Interviewer: The target is an LRAT domain-containing protein from an Oscillospiraceae bacterium: MEWVIKQPKKGDIIRTKVKFYHHYGIFVDEENIIQFGFRDNSGVDPETIEVLSTDIKTFCDGAPFETADLSVKEKLKRKSVKETVQSAQSALGQRGYNILHNNCEHFVNRCVFGEAQSSFLNNARDEIRAKLSKTKIDTK

The starting minibinder is: NEEEIEEEMEELNRLSILVLNYLRQAEKYGPKDKKKVKKLRKKVEKKLKKLKKIKVGKELIEILIEMAKIVFGQ

This is the structural model for those sequences.
């Protein structure tokens, strides 16, 4: 899938960048972004993480968001919009967040495709490499 | 043995989430509030010390250590 700046539709995956990684959600409408995370952006306690809904402004926390542009293959494999939204809504209040096996990216992929995958470690490593390369250039 | 691995995975998860959240807050408060950033640094260092003793998830632990170096080395 590709990530684009466009108006999302119901059942789309959206993401926003959080320094070293992305945070993901299911777009139902501008008042209802279903995500596995903290209710407010200052949350720290892992015990408070749950599947919850916020508006898009809270989801973004001042950053831009991107919408997933699915490939032809992914469009054929995805669940219907109705099934995706129903999966996300039925998950509200669920807990058991795990950064390696059950994070926000796993959640949205489960809602859309019925299977869980995450690129978290690879993306974080790439961001670290990018920041270290910039630092080396700047200190030269 | 499986119970020990599960306990270590739970501790890894809890500590990793705390570190990521403290790092996010340290970035947000940056030069604006040096006292708060100093407190966040101490919290991160304490959690990283515990993470280094965990036997599972070494790649994640290494990533968290490097993130902390970038955030607090600025």
């Amino acid at each position: 899938m590709e990530w684009v700046i466009k108006q999302p539709k119901k059942g789309d995956i959206i993401r926003t960048k959080v320094k070293f990684y992305h945070h993901y959600g299911i777009f139902v409408d501008e008042e209802n972004i279903i995500q596995f995370g903290f209710r407010d952006n200052s949350g720290v306690d892992p015990e408070t993480i749950e599947v919850l809904s916020t508006d898009i402004k809270t989801f973004c926390d001042g950053a831009p968001f991107e919408t997933a542009d699915l490939s032809v293959k992914e469009k054929l494999k995805r669940k219907s919009v109705k099934e995706t939204v129903q999966s996300a809504q039925s998950a509200l209040g669920q807990r058991g967040y795990n950064i390696l096996h059950n994070n926000c990216e796993h959640f949205v992929n489960r809602c859309v495709f019925g299977e869980a995958q995450s690129s978290f470690l690879n993306n974080a490593r790439d961001e670290i490499r990018a920041k270290l390369s910039k630092t080396k250039i700047d200190t030269k | 043995n499986e119970e020990e691995i599960e306990e270590e995975m739970e501790e890894l998860n809890r500590l990793s989430i705390l570190v990521l959240n403290y790092l996010r807050q340290a970035e947000k408060y940056g030069p604006k509030d040096k006292k708060k950033v100093k407190k966040l640094r101490k919290k991160v260092e304490k959690k990283l010390k515990k993470l280094k003793k965990i036997k599972v998830g070494k790649e994640l632990i290494e990533i968290l250590i490097e993130m902390a170096k970038i955030v607090f080395g600025q």

Designer: All structures and binding effects here are a model's predictions, with no measurements behind them.

Interviewer: The first replacement is N21R. In the binder's first helix, N21 touches target F38 and V44 and hydrogen-bonds to the V44 backbone. Does the variant bind more tightly?

Designer: It is predicted to. Arginine keeps both side-chain contacts and trades that bond for bonds to the target backbone at D40, N41 and G43, while binder I17 gains target F38. Its reach and multiple donors probably suit this loop. N21R becomes the running best.

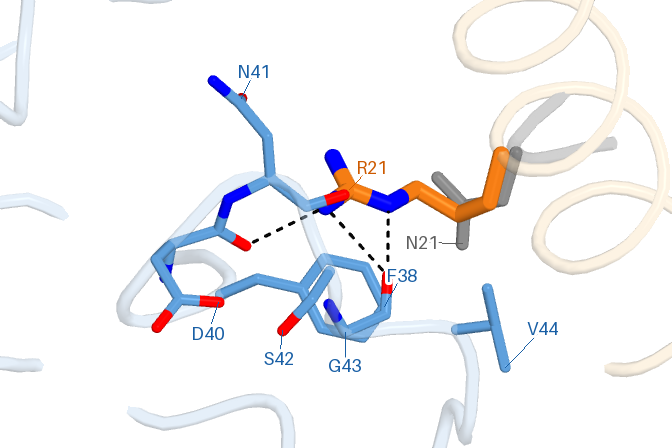
N21R beside target F38 and D40 through V44, with the old side chain gray, the new one orange and target residues blue. Only one of the repeated predictions is pictured each time, with dashes for its possible hydrogen bonds; the text counts only contacts that most of the models share.

Interviewer: How does L18H+E27H change binding? L18 rests on target V44 and P46, and E27 forms a salt bridge with target K19.

Designer: It leaves predicted binding about as is, so the running best stands. H18 keeps only P46, H27 touches K19 without the bridge, and binder R21 loses its bond to target D40. Those contacts seem dispensable.

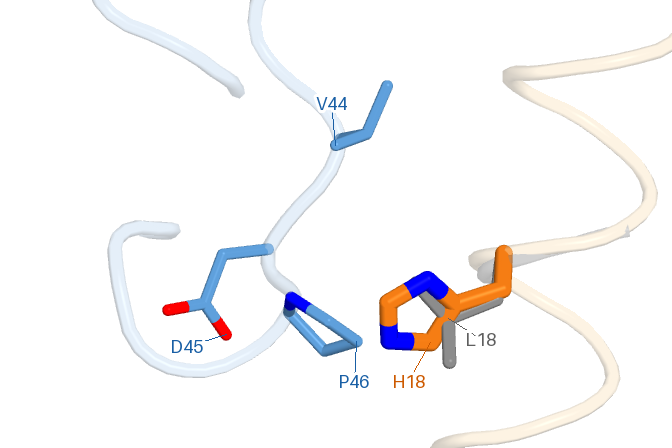
L18H with target V44, D45 and P46.

Interviewer: What would you expect from M9K+R21K+I70L? M9 grazes target L100, R21 holds the loop, and I70, in the third helix, meets target F20, I128 and K131.

Designer: Weaker binding, likely. L70 keeps its partners, but K9 has none and K21 misses D40. Binder E27 also loses its bridge, and binder L60 loses target I99. Lysine's more limited hydrogen bonding may contribute, though no replacement is isolated.

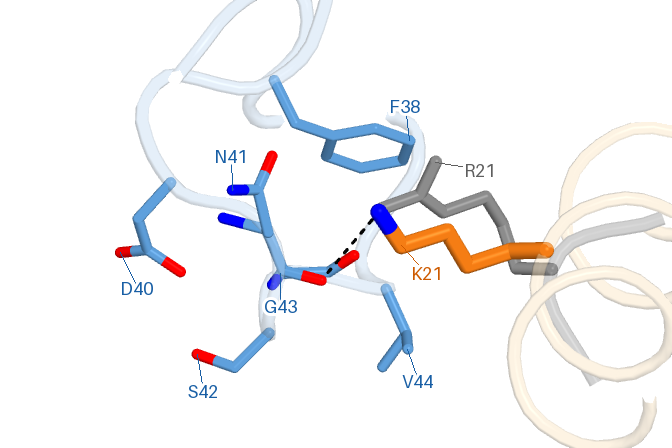
R21K with target F38 and D40 through V44.

Interviewer: L18Y replaces the leucine lying on target V44 and P46. Tighter, looser or the same?

Designer: Much looser, by prediction. The model cannot place this binder with confidence, so there are no reliable contacts to explain why.

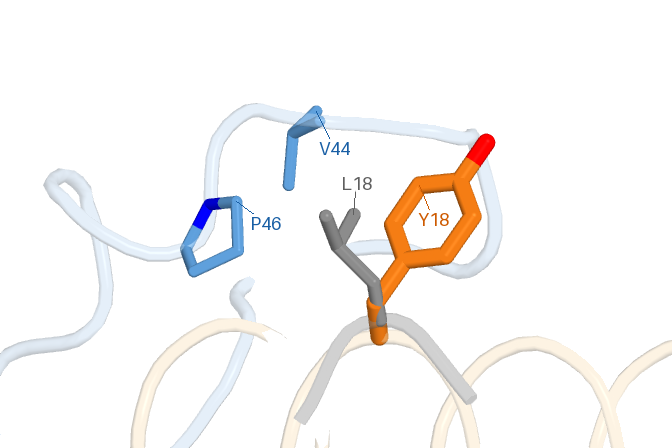
L18Y with target V44 and P46.

Interviewer: Does E59Q+L60M+I70F beat the running best? E59 pairs with target R125, L60 touches target I99, L100 and L121, and I70 meets target F20, I128 and K131.

Designer: No, predicted binding is far weaker. M60 adds target F120, but Q59 disengages, F70 keeps only F20, and binder L18 loses target V44. The rigid ring may fit poorly at 70, but the three effects cannot be separated.

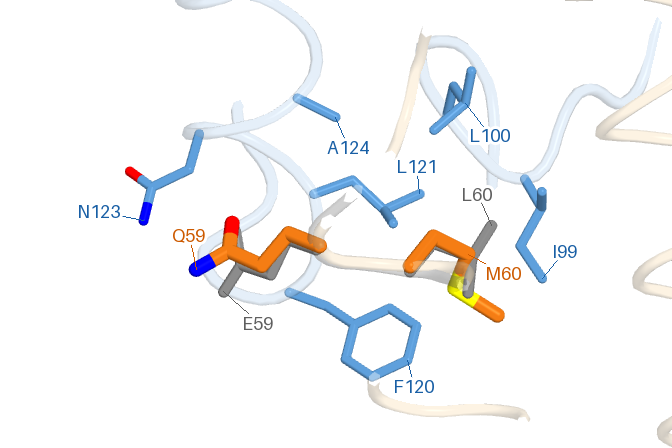
L60M and E59Q near target I99, L100, F120 and L121, with the old binder laid onto the new pose.

Interviewer: What does I70Q do to binding, given that isoleucine's contacts with target F20, I128 and K131?

Designer: Little, in the model, and it is not kept. Q70 retains F20 and K131, although both it and binder M67 lose I128. The position may be exposed enough to accept a polar tip.

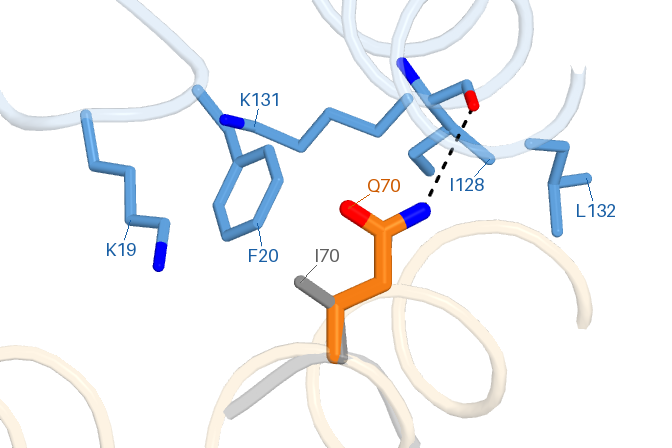
I70Q with target F20, I128 and K131.

Interviewer: And your expectation for I17K+E27L+E59D? I17 nestles among target F38, P46, I49 and Y97, while the glutamates pair with target K19 and R125.

Designer: Expect much weaker binding. No dependable pose emerges. Burying lysine's charge in a hydrophobic pocket is a plausible cause, though the other replacements may share the blame.

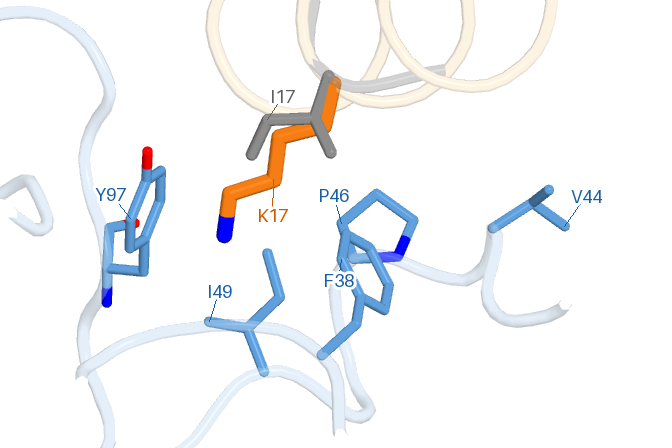
I17K among target F38, P46, I49 and Y97, with the variant laid onto the earlier pose.

Interviewer: Your verdict on S16M? The serine sits against target I99.

Designer: Far looser, as modelled. Methionine still touches I99, but binder L60 no longer does, and binder N13 loses its bond to the target Y97 backbone. The larger side chain probably crowds a snug spot.

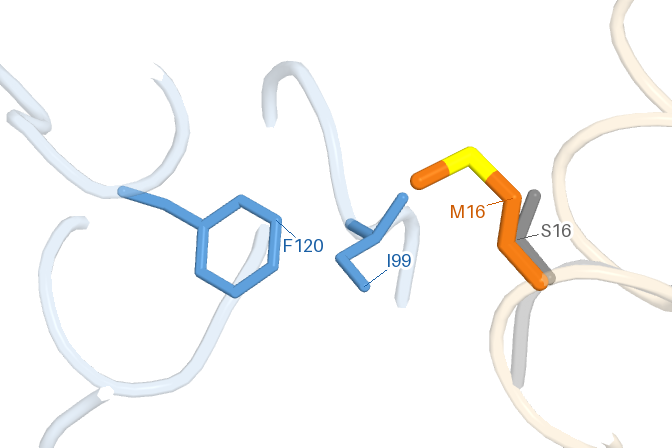
S16M with target I99 and F120.

Interviewer: Is N13E+L20V+E27Q tighter than the running best? N13 touches target N98 and bonds to the Y97 and I99 backbone. L20 contacts target Y21 and I99, and E27 pairs with target K19.

Designer: No, it is predicted to be much weaker, with its placement uncertain. Glutamate cannot donate hydrogen bonds as asparagine does, and valine has less reach than leucine. Either could matter.

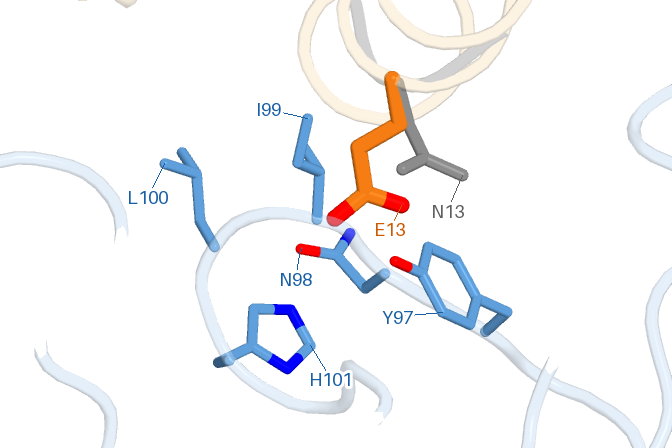
N13E near target Y97 through H101, with the variant laid onto the earlier pose.

Interviewer: How does N13S+L60Q affect things? N13 makes those two backbone bonds, and L60 lies on target I99, L100 and L121.

Designer: It sharply erodes predicted binding. S13 keeps N98 and the I99 bond but misses Y97, Q60 loses I99, and binder L18 loses target V44. A shorter donor and a polar group on a greasy patch may both loosen the hold.

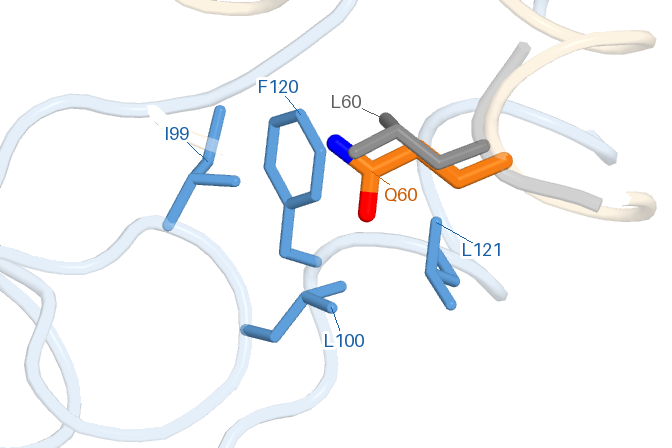
L60Q with target I99, L100, F120 and L121.

Interviewer: What should we expect from E27R, at the salt bridge with target K19?

Designer: Much weaker binding, probably, and no convincing pose. Since the variant carrying H27 loses the bridge with little effect, the likelier problem is placing a positive charge beside K19.

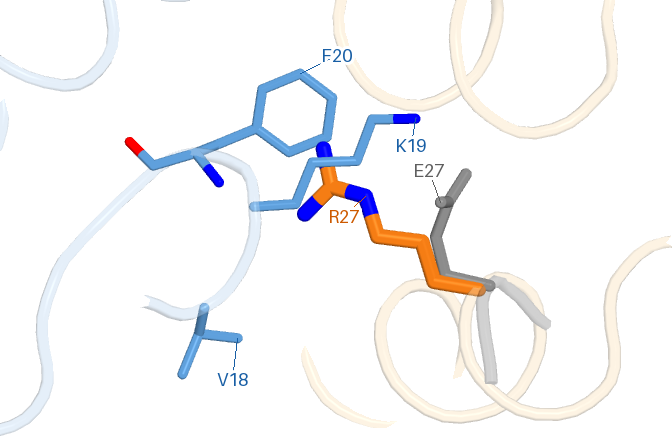
E27R near target V18, K19 and F20, with the variant laid onto the earlier pose.

Interviewer: Which way does L20E+R21E+E59Q go? L20 touches target Y21 and I99, R21 bonds to the loop, and E59 pairs with target R125.

Designer: Far looser, in a prediction that settles on no clear arrangement. Plausibly, E20 puts charge against nonpolar surface and E21 cannot donate to the loop's carbonyls, but neither appears alone.

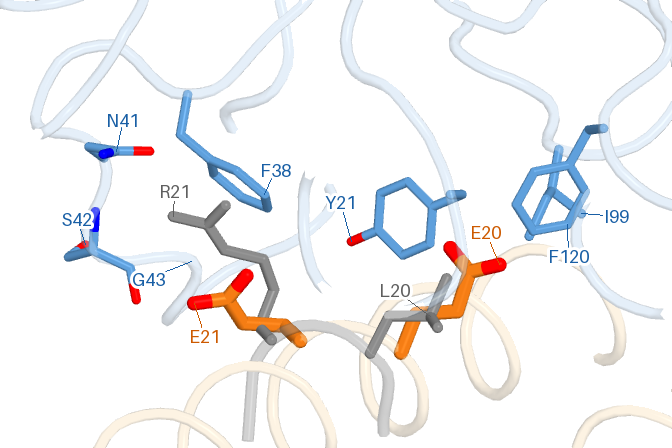
R21E and L20E with target Y21, F38, N41, S42, G43 and I99.

Interviewer: Does N13H+E59D bind more tightly? The old residues bond to the target's Y97 and I99 backbone and to its R125, respectively.

Designer: No, computed binding is far weaker and the pose unreliable. Histidine may not reproduce asparagine's bonding geometry. Every variant that alters N13 fares badly, though always with other replacements present.

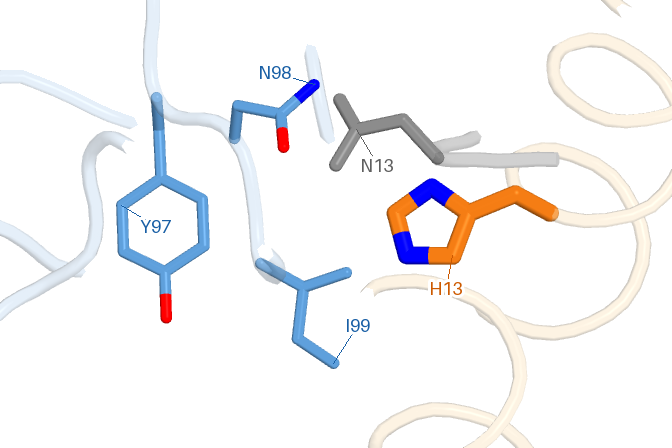
N13H near target Y97, N98 and I99, with the variant laid onto the earlier pose.

Interviewer: How does L18Y+E66M change binding? L18 covers target V44 and P46, and E66 leans on target I128.

Designer: It boosts predicted binding and becomes the running best. Y18 keeps both partners and adds target D45, while M66 keeps I128 and adds target L132. Binder R21 loses its D40 bond. Methionine plausibly suits those nonpolar residues better than glutamate. L18Y alone fares badly, so E66M makes the difference between those two variants, though the contacts don't explain so large a swing.

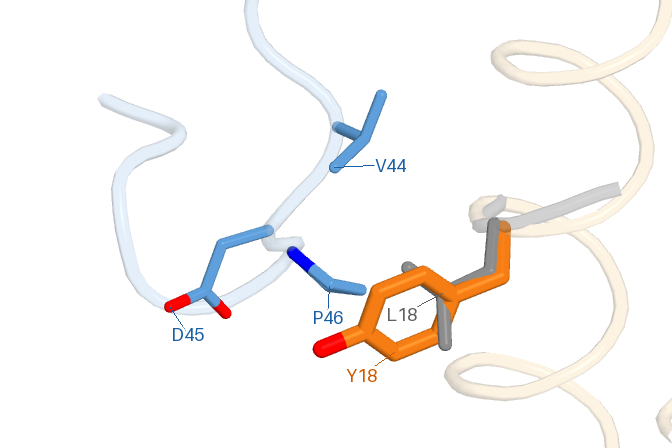
L18Y with target V44, D45 and P46.

Interviewer: What would you expect of I5L+M9N+V71T? I5 has no lasting target contact, M9 grazes target L100, and V71 rests on target F20.

Designer: Stronger binding, probably, so all three join the running best. Neither L5 nor N9 engages the target steadily, and T71 only brushes target K19 and F20. The contacts leave this gain unexplained.

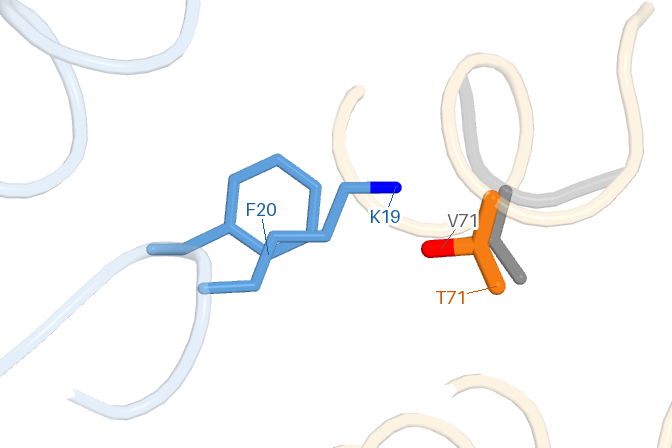
V71T with target K19 and F20.

Interviewer: Your call on R21H+I70V? R21 touches target F38 and V44 and bonds to N41 and G43. I70 now meets target F20, I128, K131 and L132.

Designer: Much looser, the model says. H21 loses F38 and the N41 bond, and V70 loses I128. Binder Y18 and Q25 also let go of target D45 and S42. Since I70Q gives up I128 harmlessly, I suspect histidine's shorter reach.

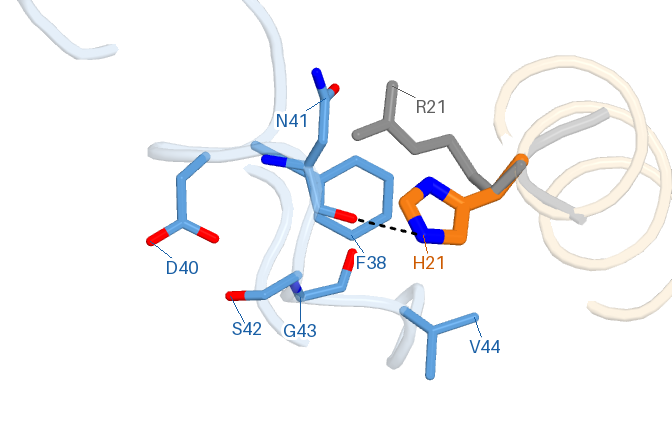
R21H with target F38 and D40 through V44.

Interviewer: Does I17A+Y22K improve on the running best? I17 fills the pocket of target F38, P46, I49 and Y97, and Y22 touches target V44.

Designer: No, predicted binding falls steeply. A17 keeps only P46, and K22 has no steady partner. Binder N13 gains P46, but binder Y18 loses target D45 and P46, and binder L20 loses target Y21. Removing hydrophobic bulk probably unsettles this helix's fit.

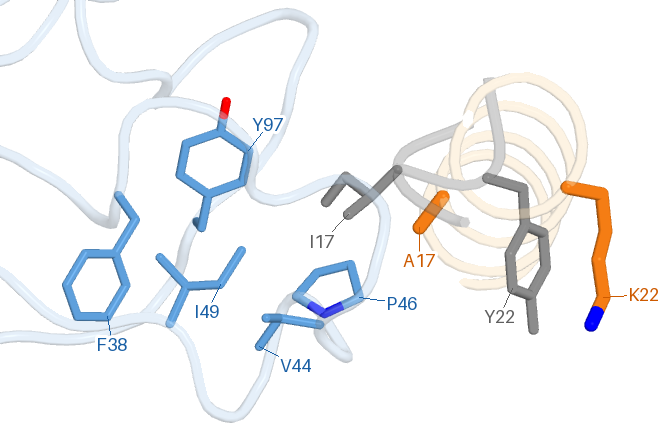
I17A and Y22K with target F38, V44, P46, I49 and Y97.

Interviewer: What does M66L do? In the running best, the methionine contacts target I128.

Designer: It leaves modelled binding about the same, so methionine stays. Leucine also touches I128, suggesting that either nonpolar side chain serves.

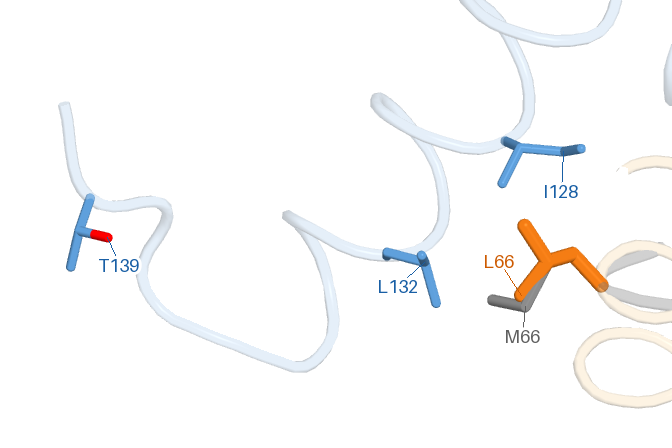
M66L with target I128, L132 and T139.

Interviewer: And what would you expect from E59K, where glutamate pairs with target R125?

Designer: Expect roughly unchanged binding, so E59 stays. Lysine makes no steady target contact and perhaps just points into solvent. The bridge looks dispensable, which casts suspicion on the other replacements in the earlier variants altering E59.

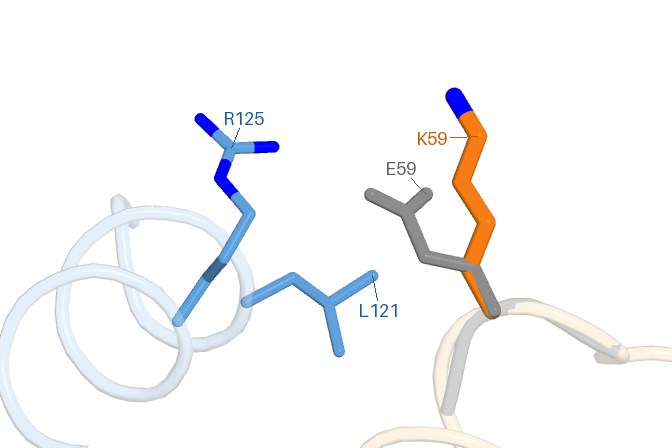
E59K with target L121 and R125.

Interviewer: Which design is best overall?

Designer: The one carrying I5L+M9N+L18Y+N21R+E66M+V71T. It has a confidently modelled interface and is predicted to bind far better than the start: NEEELEEENEELNRLSIYVLRYLRQAEKYGPKDKKKVKKLRKKVEKKLKKLKKIKVGKELIEILIMMAKITFGQ

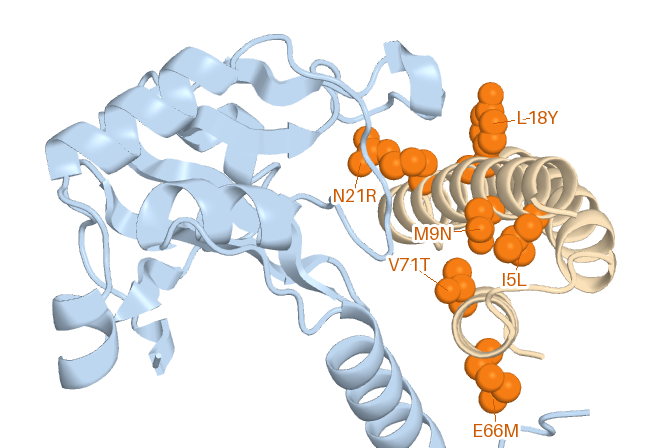
The final complex, with the target pale blue, the binder pale orange and side chains that differ from the start as orange spheres.

Interviewer: What does this target want from a binder?

Designer: On the binder's first helix, the predictions favor arginine at 21, bonding to the backbone around target N41 and G43, and a small residue at 16 against target I99. From combined replacements, and so less certainly, they favor asparagine at 13 for the target's Y97 and I99 backbone, and hydrophobic bulk at 17, 20 and 22 against target F38, Y97, Y21 and V44. Tyrosine at 18 is favored only in designs that also have a nonpolar residue at 66.

On the third helix, they favor nonpolar side chains at 60, 63, 66 and 67, covering target I99, L100, L121, I128 and F20. Position 70 accepts isoleucine or glutamine, and the salt bridges from 27 and 59 appear optional. The predictions argue against bulk at 16 and arginine at 27 and, more tentatively, against charge at 17 or 20, a polar residue at 60, or giving up N13 or R21.